Q: The target is large ribosomal subunit protein uL23: MSVKEVIYAPVATEKTMLMTESENKIVFMVHRKATRSDIKKEVEDLYKVKVQSIRVMTTKNGKKAIVKLKEEFSADDLAGRIGLF
The starting antibody Fv, numbered sequentially along each chain, is: VH: DVQLQESGPSLVKPSQTLSLTCSVTGDSIKGRLWSWIRKFPGNRLEYMGYVFSIDLSEYNPSLKSRISITRDTSKNQYYLDLNSVTTEDTATYYCANFIFEYWGQGTLVTVSA VL: DIVLTQSPATLSVTPGNSVSLSCRASQSVSTYLHWYQQKSHESPRLLIKYATTLESGIPSRFSGSGSGTDFTLSINSVETEDFGMYFCQQSRSYPVTFGGGTKLEIK

Predicted starting complex, target first:
Amino acid sequence: MSVKEVIYAPVATEKTMLMTESENKIVFMVHRKATRSDIKKEVEDLYKVKVQSIRVMTTKNGKKAIVKLKEEFSADDLAGRIGLF
Amino acid sequence: DVQLQESGPSLVKPSQTLSLTCSVTGDSIKGRLWSWIRKFPGNRLEYMGYVFSIDLSEYNPSLKSRISITRDTSKNQYYLDLNSVTTEDTATYYCANFIFEYWGQGTLVTVSA
Amino acid sequence: DIVLTQSPATLSVTPGNSVSLSCRASQSVSTYLHWYQQKSHESPRLLIKYATTLESGIPSRFSGSGSGTDFTLSINSVETEDFGMYFCQQSRSYPVTFGGGTKLEIK
């Protein structure tokens, strides 16, 4: 199956805001068939950042990806560019 | 260097649908929240809503089910549809990113019989 | 919805003098408060983001202060190009809302 659009939505909760501020992480809802590699490529291409690691989890609302950026990139800055905070 | 430009009709009759286009140049619209904002006569600004993706748009509750904001990434455009307009919808309409660093020039839409 | 009340509605000032514009929120918005300038027939222009951060390209005579519910935009030594409307806007709670504006006019 073609994964045409990997990232569906940013996740903005108090918990994810803390992750952005303290852990350099940003959280997305992603396509249920998206692999970590798909997510890394989409994030890096779309936002011109480098990803350190990705954790995925299935929730009742869909698949989430917790994306940690490499230290030279700021998740707070990325959140602002997206319009999240 | 991101630029936004509104386009669409300047006159719409009551009960019709107001449809506007925002053309974005200088960056892809993918991965950001893109908004519509309007300014009424008397200088009151109202946030109308945003689109992020096919699966995420949010609208000001004051506009309820009358509003739809959509996008077309192949054209790098996003759109406003406001249904069942009245003269109270007369305003200058702006497209903008979310937290409103970049704004279009604005387009005055008059709703008149 | 969070209501932002701006005061005064109109502020008359002689160029060269300094002014302060008030924005009060009906509940805490933390630091998620932003300030815009809008001149006649122009689009709004972002001046201050997150209560205190000056937007790139904005003259340093503009500054912002406050947190929670009470916010101030200050213009040190007003210039003739500064006359126009000023709006505050909160992004802490959806839907985002704008204040009613302060008109800065020449005395």

A: All structures and outcomes here come from computer prediction, not from laboratory measurement.

Q: The first trial is heavy p.Ser53Ile/p.Asp55Ile/p.Leu56Trp, in CDR-H2. Ser53 lies against target Tyr8 and hydrogen-bonds to its backbone, Asp55 grazes Tyr8, and Leu56 rests on target Ala9. What happens?

A: The variant is far less likely to bind, by the model, and has no reliable placement. Isoleucine lacks serine's hydroxyl and tryptophan adds bulk, but no single change can be blamed.

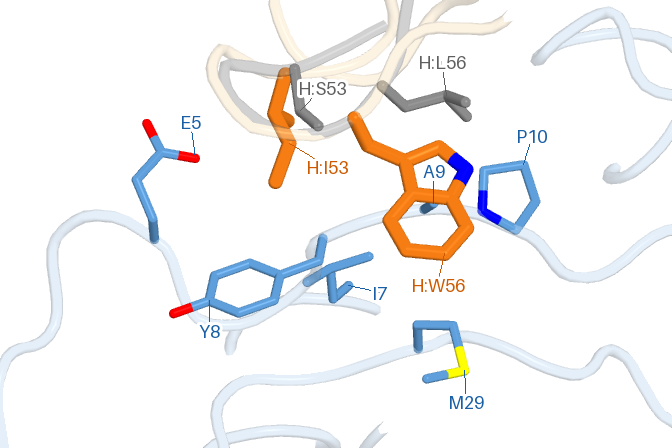
Heavy p.Ser53Ile/p.Leu56Trp near target Tyr8 and Ala9, with old side chains gray, new ones orange and target residues blue. In every panel, a dashed line is a polar contact in that particular model; the text counts only contacts that most of the models share.

Q: What about heavy p.Leu33Ile/p.Ile99Asn? Leu33, in CDR-H1, contacts target Ile82 and Gly83, with a hydrogen bond between its backbone and Ile82's. Ile99, in CDR-H3, brushes Gly83.

A: The pair is predicted to destabilize the complex greatly. With no trustworthy pose, the contacts cannot say which change matters.

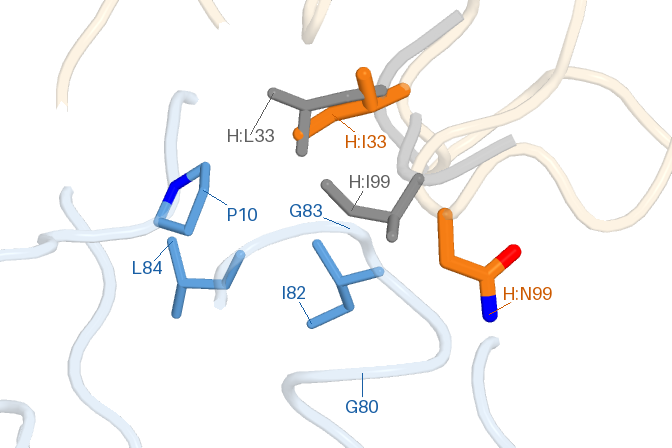
Heavy p.Leu33Ile/p.Ile99Asn overlaid on the parent's pose, near target Ile82 and Gly83.

Q: How does heavy p.Gly31Lys/p.Phe98Ile with light p.Tyr50Ser fare? Gly31's backbone hydrogen-bonds to target Tyr47, Phe98 sits against target Gly83, and Tyr50 just reaches target Phe85.

A: It is computed to be highly unfavorable, and its position is uncertain. Lysine may crowd a close backbone approach, though losing the aromatic rings could also contribute.

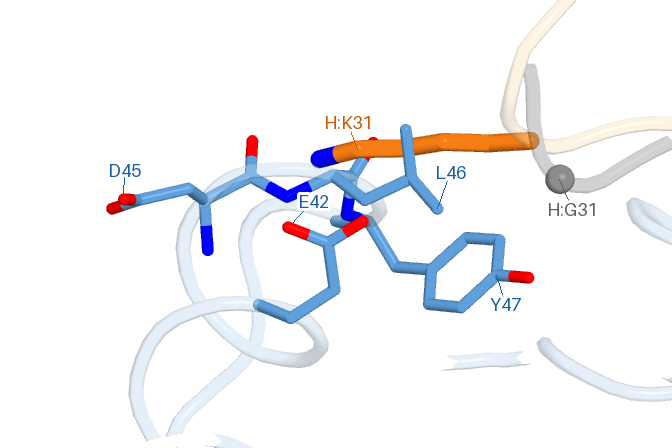
Heavy p.Gly31Lys overlaid on the parent's pose, near target Leu46 and Tyr47.

Q: Next is heavy p.Phe52Trp/p.Ile99Thr. Phe52 lies across the target strand from Ile7 to Pro10, while Ile99 only skims target Gly83.

A: By the model, binding becomes much less likely, and no dependable pose emerges. The larger ring may not fit against the strand, but its effect cannot be separated from threonine's.

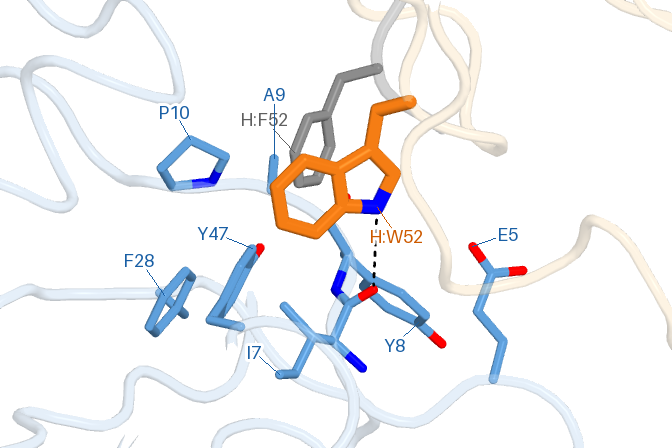
Heavy p.Phe52Trp beside target Ile7, Tyr8, Ala9 and Pro10.

Q: And heavy p.Ile99Asn alone, at that slight contact with target Gly83?

A: It is computed to be unfavorable, though less so than when paired with p.Leu33Ile. The pose is again uncertain. Asparagine may find no hydrogen-bond partners in this version of the loop.

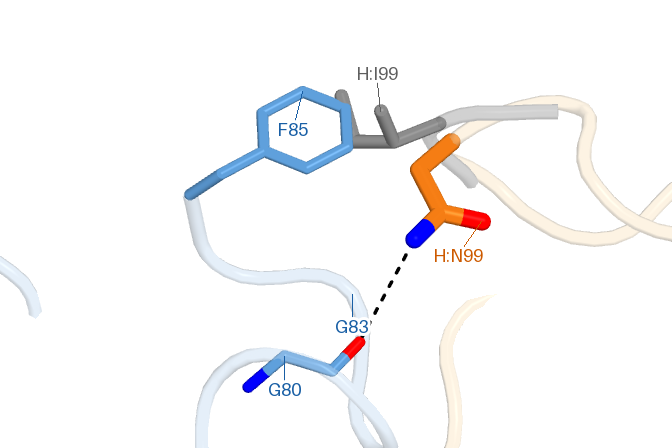
Heavy p.Ile99Asn near target Gly80, Gly83 and Phe85.

Q: What does heavy p.Leu33Ile do alone, where leucine meets target Ile82 and Gly83?

A: The predicted stability is essentially unchanged. Ile33 loses the packing against Ile82 but keeps the backbone bond to it and the Gly83 contact, suggesting that the side chain's exact branching matters little. The starting design remains the parent.

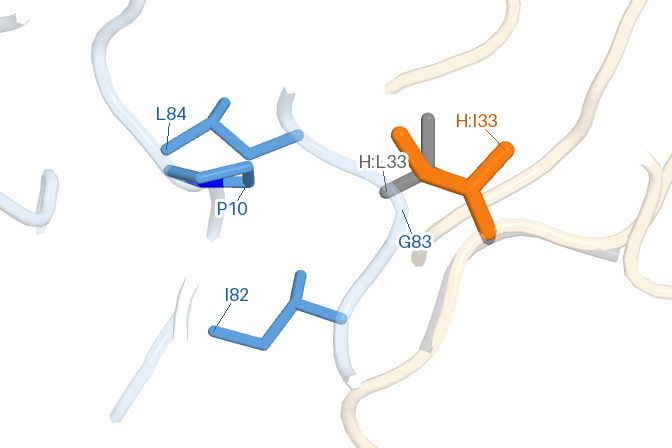
Heavy p.Leu33Ile beside target Ile82 and Gly83.

Q: Consider heavy p.Gly31Thr/p.Leu33Tyr. The old residues make backbone hydrogen bonds to target Tyr47 and Ile82, respectively.

A: Together these changes are predicted to destabilize the complex severely, leaving no credible pose. Both add bulk where the loop runs close to the target, so either might cause crowding.

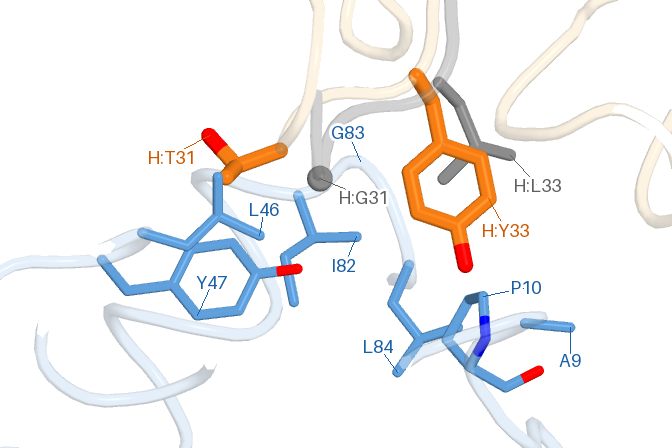
Heavy p.Gly31Thr/p.Leu33Tyr overlaid on the parent's pose, near target Tyr47 and Ile82.

Q: What follows from heavy p.Phe52Ser, at the ring covering target Ile7 through Pro10?

A: This change alone makes binding far less likely, by the model. The antibody cannot be placed with confidence, probably because small, polar serine cannot replace a broad hydrophobic face.

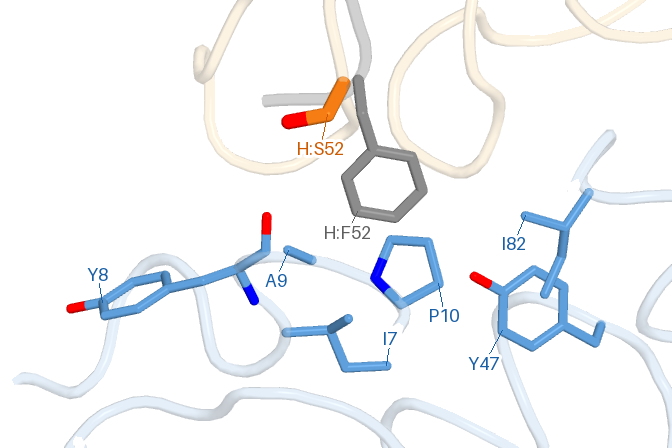
Heavy p.Phe52Ser overlaid on the parent's pose, beside target Ile7 through Pro10.

Q: And heavy p.Leu56Phe, where leucine rests on target Ala9?

A: The change is predicted to stabilize the complex, and this becomes the parent. Phe56 still contacts Ala9, so no new partner explains the gain. A flat ring may simply cover that small side chain better.

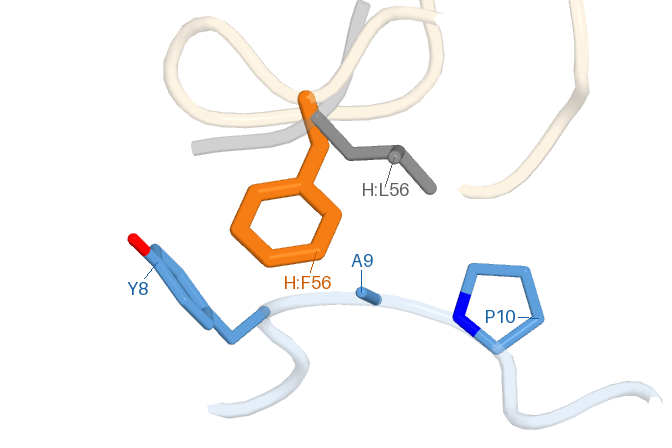
Heavy p.Leu56Phe near target Tyr8, Ala9 and Pro10.

Q: Now take heavy p.Gly31Tyr/p.Phe52Val. Gly31 bonds to target Tyr47, and Phe52 spans target Ile7 to Pro10.

A: The result is computed to be very unfavorable, without a reliable pose. Valine is hydrophobic but may be too short to cover the strand, while tyrosine may obstruct CDR-H1.

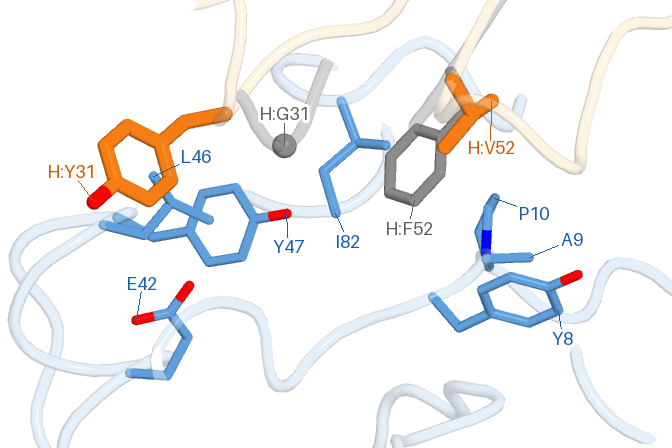
Heavy p.Gly31Tyr/p.Phe52Val overlaid on the parent's pose, near target Tyr47, Tyr8 and Pro10.

Q: What of heavy p.Lys30Arg/p.Phe98Gly with light p.Tyr32Phe? Lys30 grazes target Lys4, Glu5 and Leu46, Phe98 meets target Gly83, and Tyr32 contacts target Met17 and Phe85.

A: This variant is far more likely to bind, by the model, and takes over as parent. Arg30 forms salt bridges with target Glu5 and Glu42 and leans on Leu46. Gly98 makes only glancing contact, and light Phe32 keeps Met17 but loses Phe85. Heavy Arg32, Ile99 and Phe100 gain packing against target Ile82, Gly83 and Phe85, respectively. Arginine's broad charged group suits the paired glutamates, and glycine may let CDR-H3 settle closer, but the credit belongs to the set.

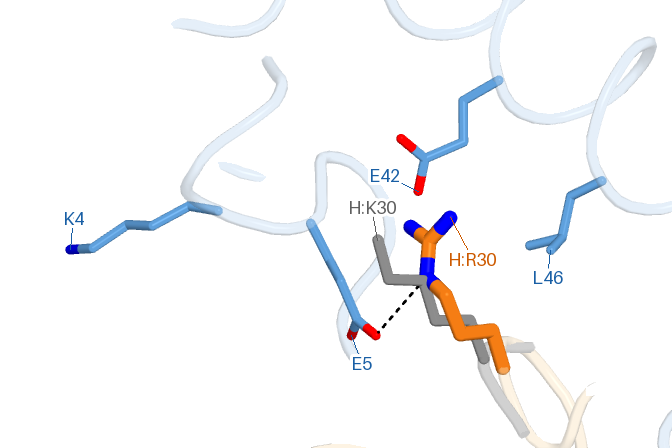
Heavy p.Lys30Arg near target Glu5, Glu42 and Leu46.

Q: How about heavy p.Gly31Trp/p.Ser53Arg/p.Ile99Trp? Gly31 and Ser53 hydrogen-bond to target Tyr47 and Tyr8, and Ile99 now nestles against target Gly80, Gly83, Leu84 and Phe85.

A: Strong destabilization of the complex is predicted, and the pose becomes uncertain. Each change enlarges a residue already close to the target, so crowding is plausible at any of them.

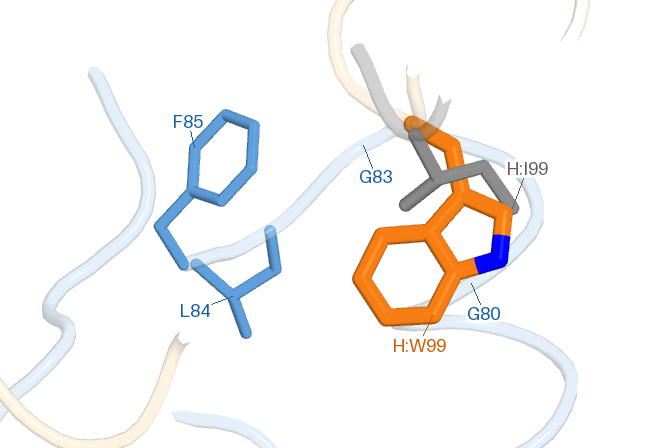
Heavy p.Ile99Trp near target Gly80, Gly83, Leu84 and Phe85.

Q: And heavy p.Phe52Lys/p.Phe100Leu? The rings lie on target Ile7 to Pro10 and on target Phe85, respectively.

A: Binding is much less likely, by the model, with no convincing placement. Charged lysine seems ill suited to the largely nonpolar strand surface, though losing Phe100's ring may also count.

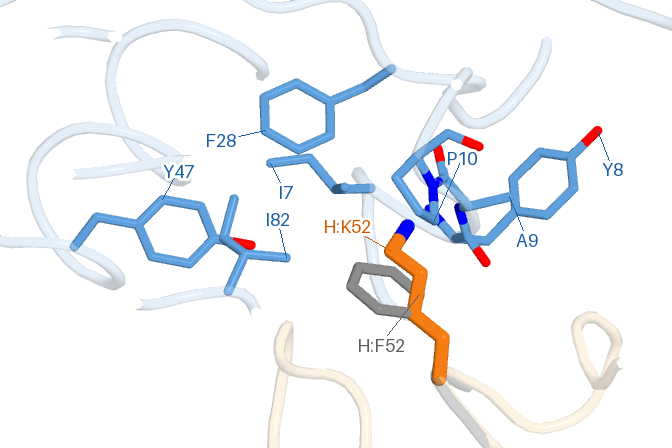
Heavy p.Phe52Lys overlaid on the parent's pose, beside target Ile7 through Pro10.

Q: What about heavy p.Ile99Asn with light p.Val96Leu? Ile99 contacts target Gly80 and Gly83 through Phe85, while Val96, in CDR-L3, scarcely reaches Phe85.

A: The pair is computed to be favorable and is carried forward. Asn99 hydrogen-bonds to the backbone of target Gly80, Gly83 and Leu84, using its own backbone for Gly83. Light Leu96 and Gln89 now press against Phe85, and heavy Leu33 shifts its packing from target Ile82 to Pro10. Asparagine was unfavorable in the starting design, so context matters: the altered CDR-H3 may now bring its amide within reach, or the longer leucine may supply the gain.

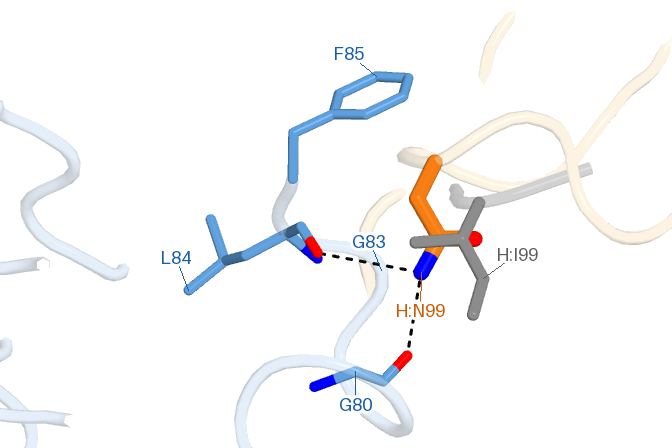
Heavy p.Ile99Asn beside target Gly80, Gly83, Leu84 and Phe85.

Q: Next comes heavy p.Leu33Pro/p.Phe100Tyr with light p.Gln89Leu. Leu33 touches target Pro10, Gly83 and Leu84 and bonds to Ile82's backbone. Phe100 and Gln89 both contact target Phe85.

A: These changes are predicted to destabilize the complex greatly. Pro33 lies against Ile82 and Leu84 but loses the backbone bond, plausibly because proline has no amide hydrogen. Leu89 keeps Phe85, whereas Tyr100 has no lasting contact. Heavy Arg32 loses Ile82, and heavy Asn99 its bond to Gly80. New hydrogen bonds from heavy Gly98 and light Tyr94 to Phe85's backbone apparently do not compensate.

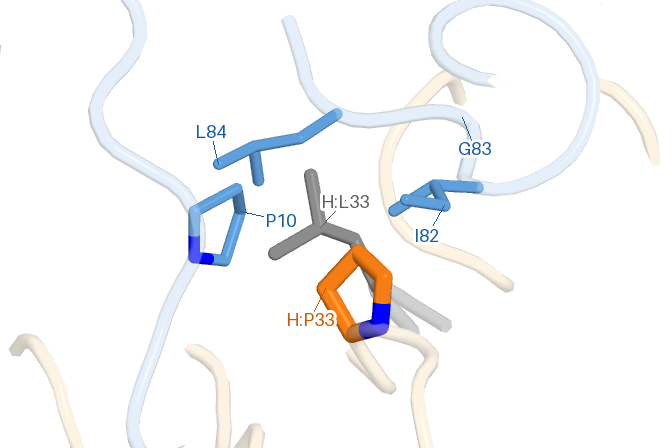
Heavy p.Leu33Pro near target Pro10, Ile82, Gly83 and Leu84.

Q: What does heavy p.Ile54Tyr/p.Gly98Ser do? Ile54 brushes target Glu5, and Gly98 brushes target Gly83 and Phe85.

A: It is computed to be highly unfavorable. Tyr54 rests on Glu5 and Ser98 hydrogen-bonds to target Arg81's backbone, but heavy Arg32, Leu33 and Asn99 lose their holds on target Ile82, Pro10 and Gly80, respectively. The new contacts seem to come at the cost of the surrounding fit.

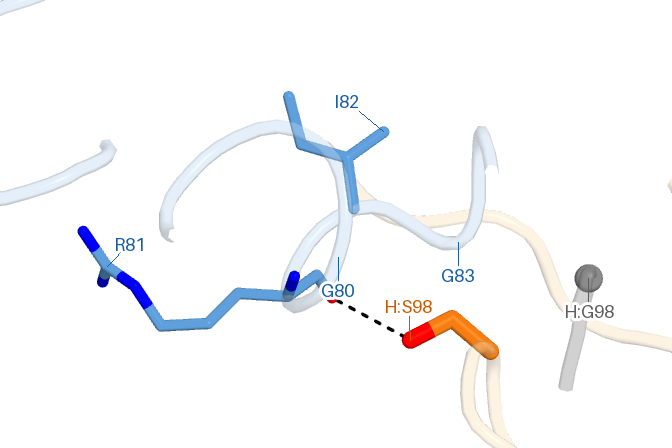
Heavy p.Gly98Ser near target Gly80, Arg81, Ile82 and Gly83.

Q: And heavy p.Leu33Ile in this parent, where leucine touches target Pro10, Gly83 and Leu84 and bonds to Ile82?

A: The variant is about as likely to bind, by the model, so the parent stays. Ile33 keeps the backbone bond, Pro10 and Leu84, and trades Gly83 for packing against Ile82, while light Leu96 loses target Phe85. Either aliphatic shape seems acceptable.

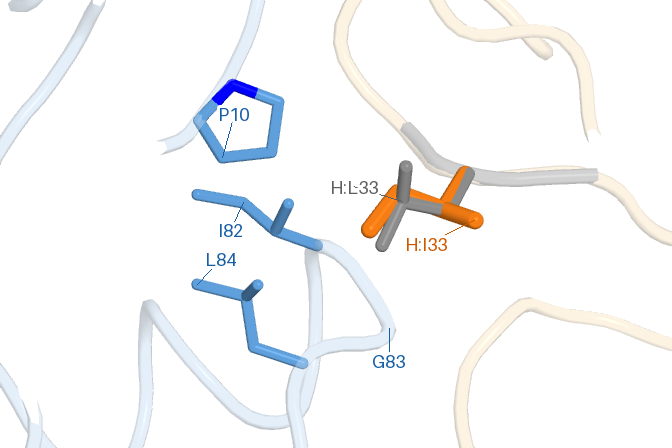
Heavy p.Leu33Ile beside target Pro10, Ile82, Gly83 and Leu84.

Q: Which design is best overall?

A: The one carrying heavy p.Lys30Arg/p.Leu56Phe/p.Phe98Gly/p.Ile99Asn and light p.Tyr32Phe/p.Val96Leu. It has a confidently predicted interface and is far more likely to bind than the start, by the model.
Its sequence is: VH: DVQLQESGPSLVKPSQTLSLTCSVTGDSIRGRLWSWIRKFPGNRLEYMGYVFSIDFSEYNPSLKSRISITRDTSKNQYYLDLNSVTTEDTATYYCANGNFEYWGQGTLVTVSA VL: DIVLTQSPATLSVTPGNSVSLSCRASQSVSTFLHWYQQKSHESPRLLIKYATTLESGIPSRFSGSGSGTDFTLSINSVETEDFGMYFCQQSRSYPLTFGGGTKLEIK

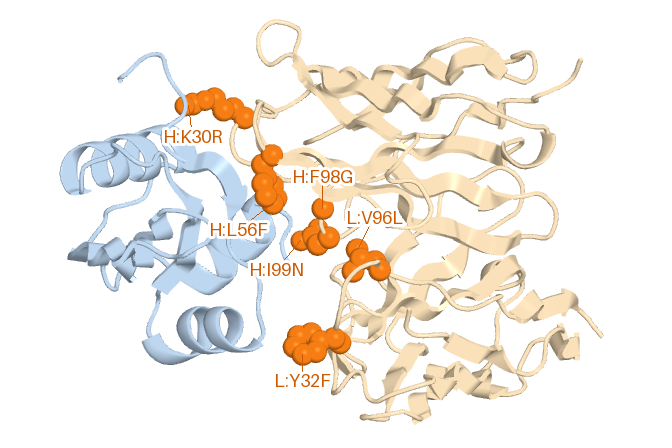
The final complex, with the target pale blue, the binder pale orange and side chains that differ from the start as orange spheres.

Q: What does this target want from a binder?

A: Along the target strand from Ile7 to Pro10, the predictions favor phenylalanine at heavy 52 and 56, with heavy Ser53 bonding to Tyr8's backbone. The target's acidic residues pair with arginines: heavy Arg30 with Glu5 and Glu42, heavy Arg71 with Glu5, and light Arg92 with Glu14.

At the target's end, from Gly80 to Phe85, they favor backbone hydrogen bonds, made by leucine or isoleucine at heavy 33 and by heavy Asn99, the latter only in a design that also has heavy Gly98 and light Leu96. Target Phe85 is enclosed by heavy Phe100 and light His34, Tyr50, Gln89, Ser91 and Leu96, while light Phe32 covers target Met17.

The predictions argue against replacing heavy Phe52, most clearly with serine. They also disfavor any side chain tried at heavy 31, proline or tyrosine at heavy 33, and larger residues at heavy 53, although those changes appear only in combinations.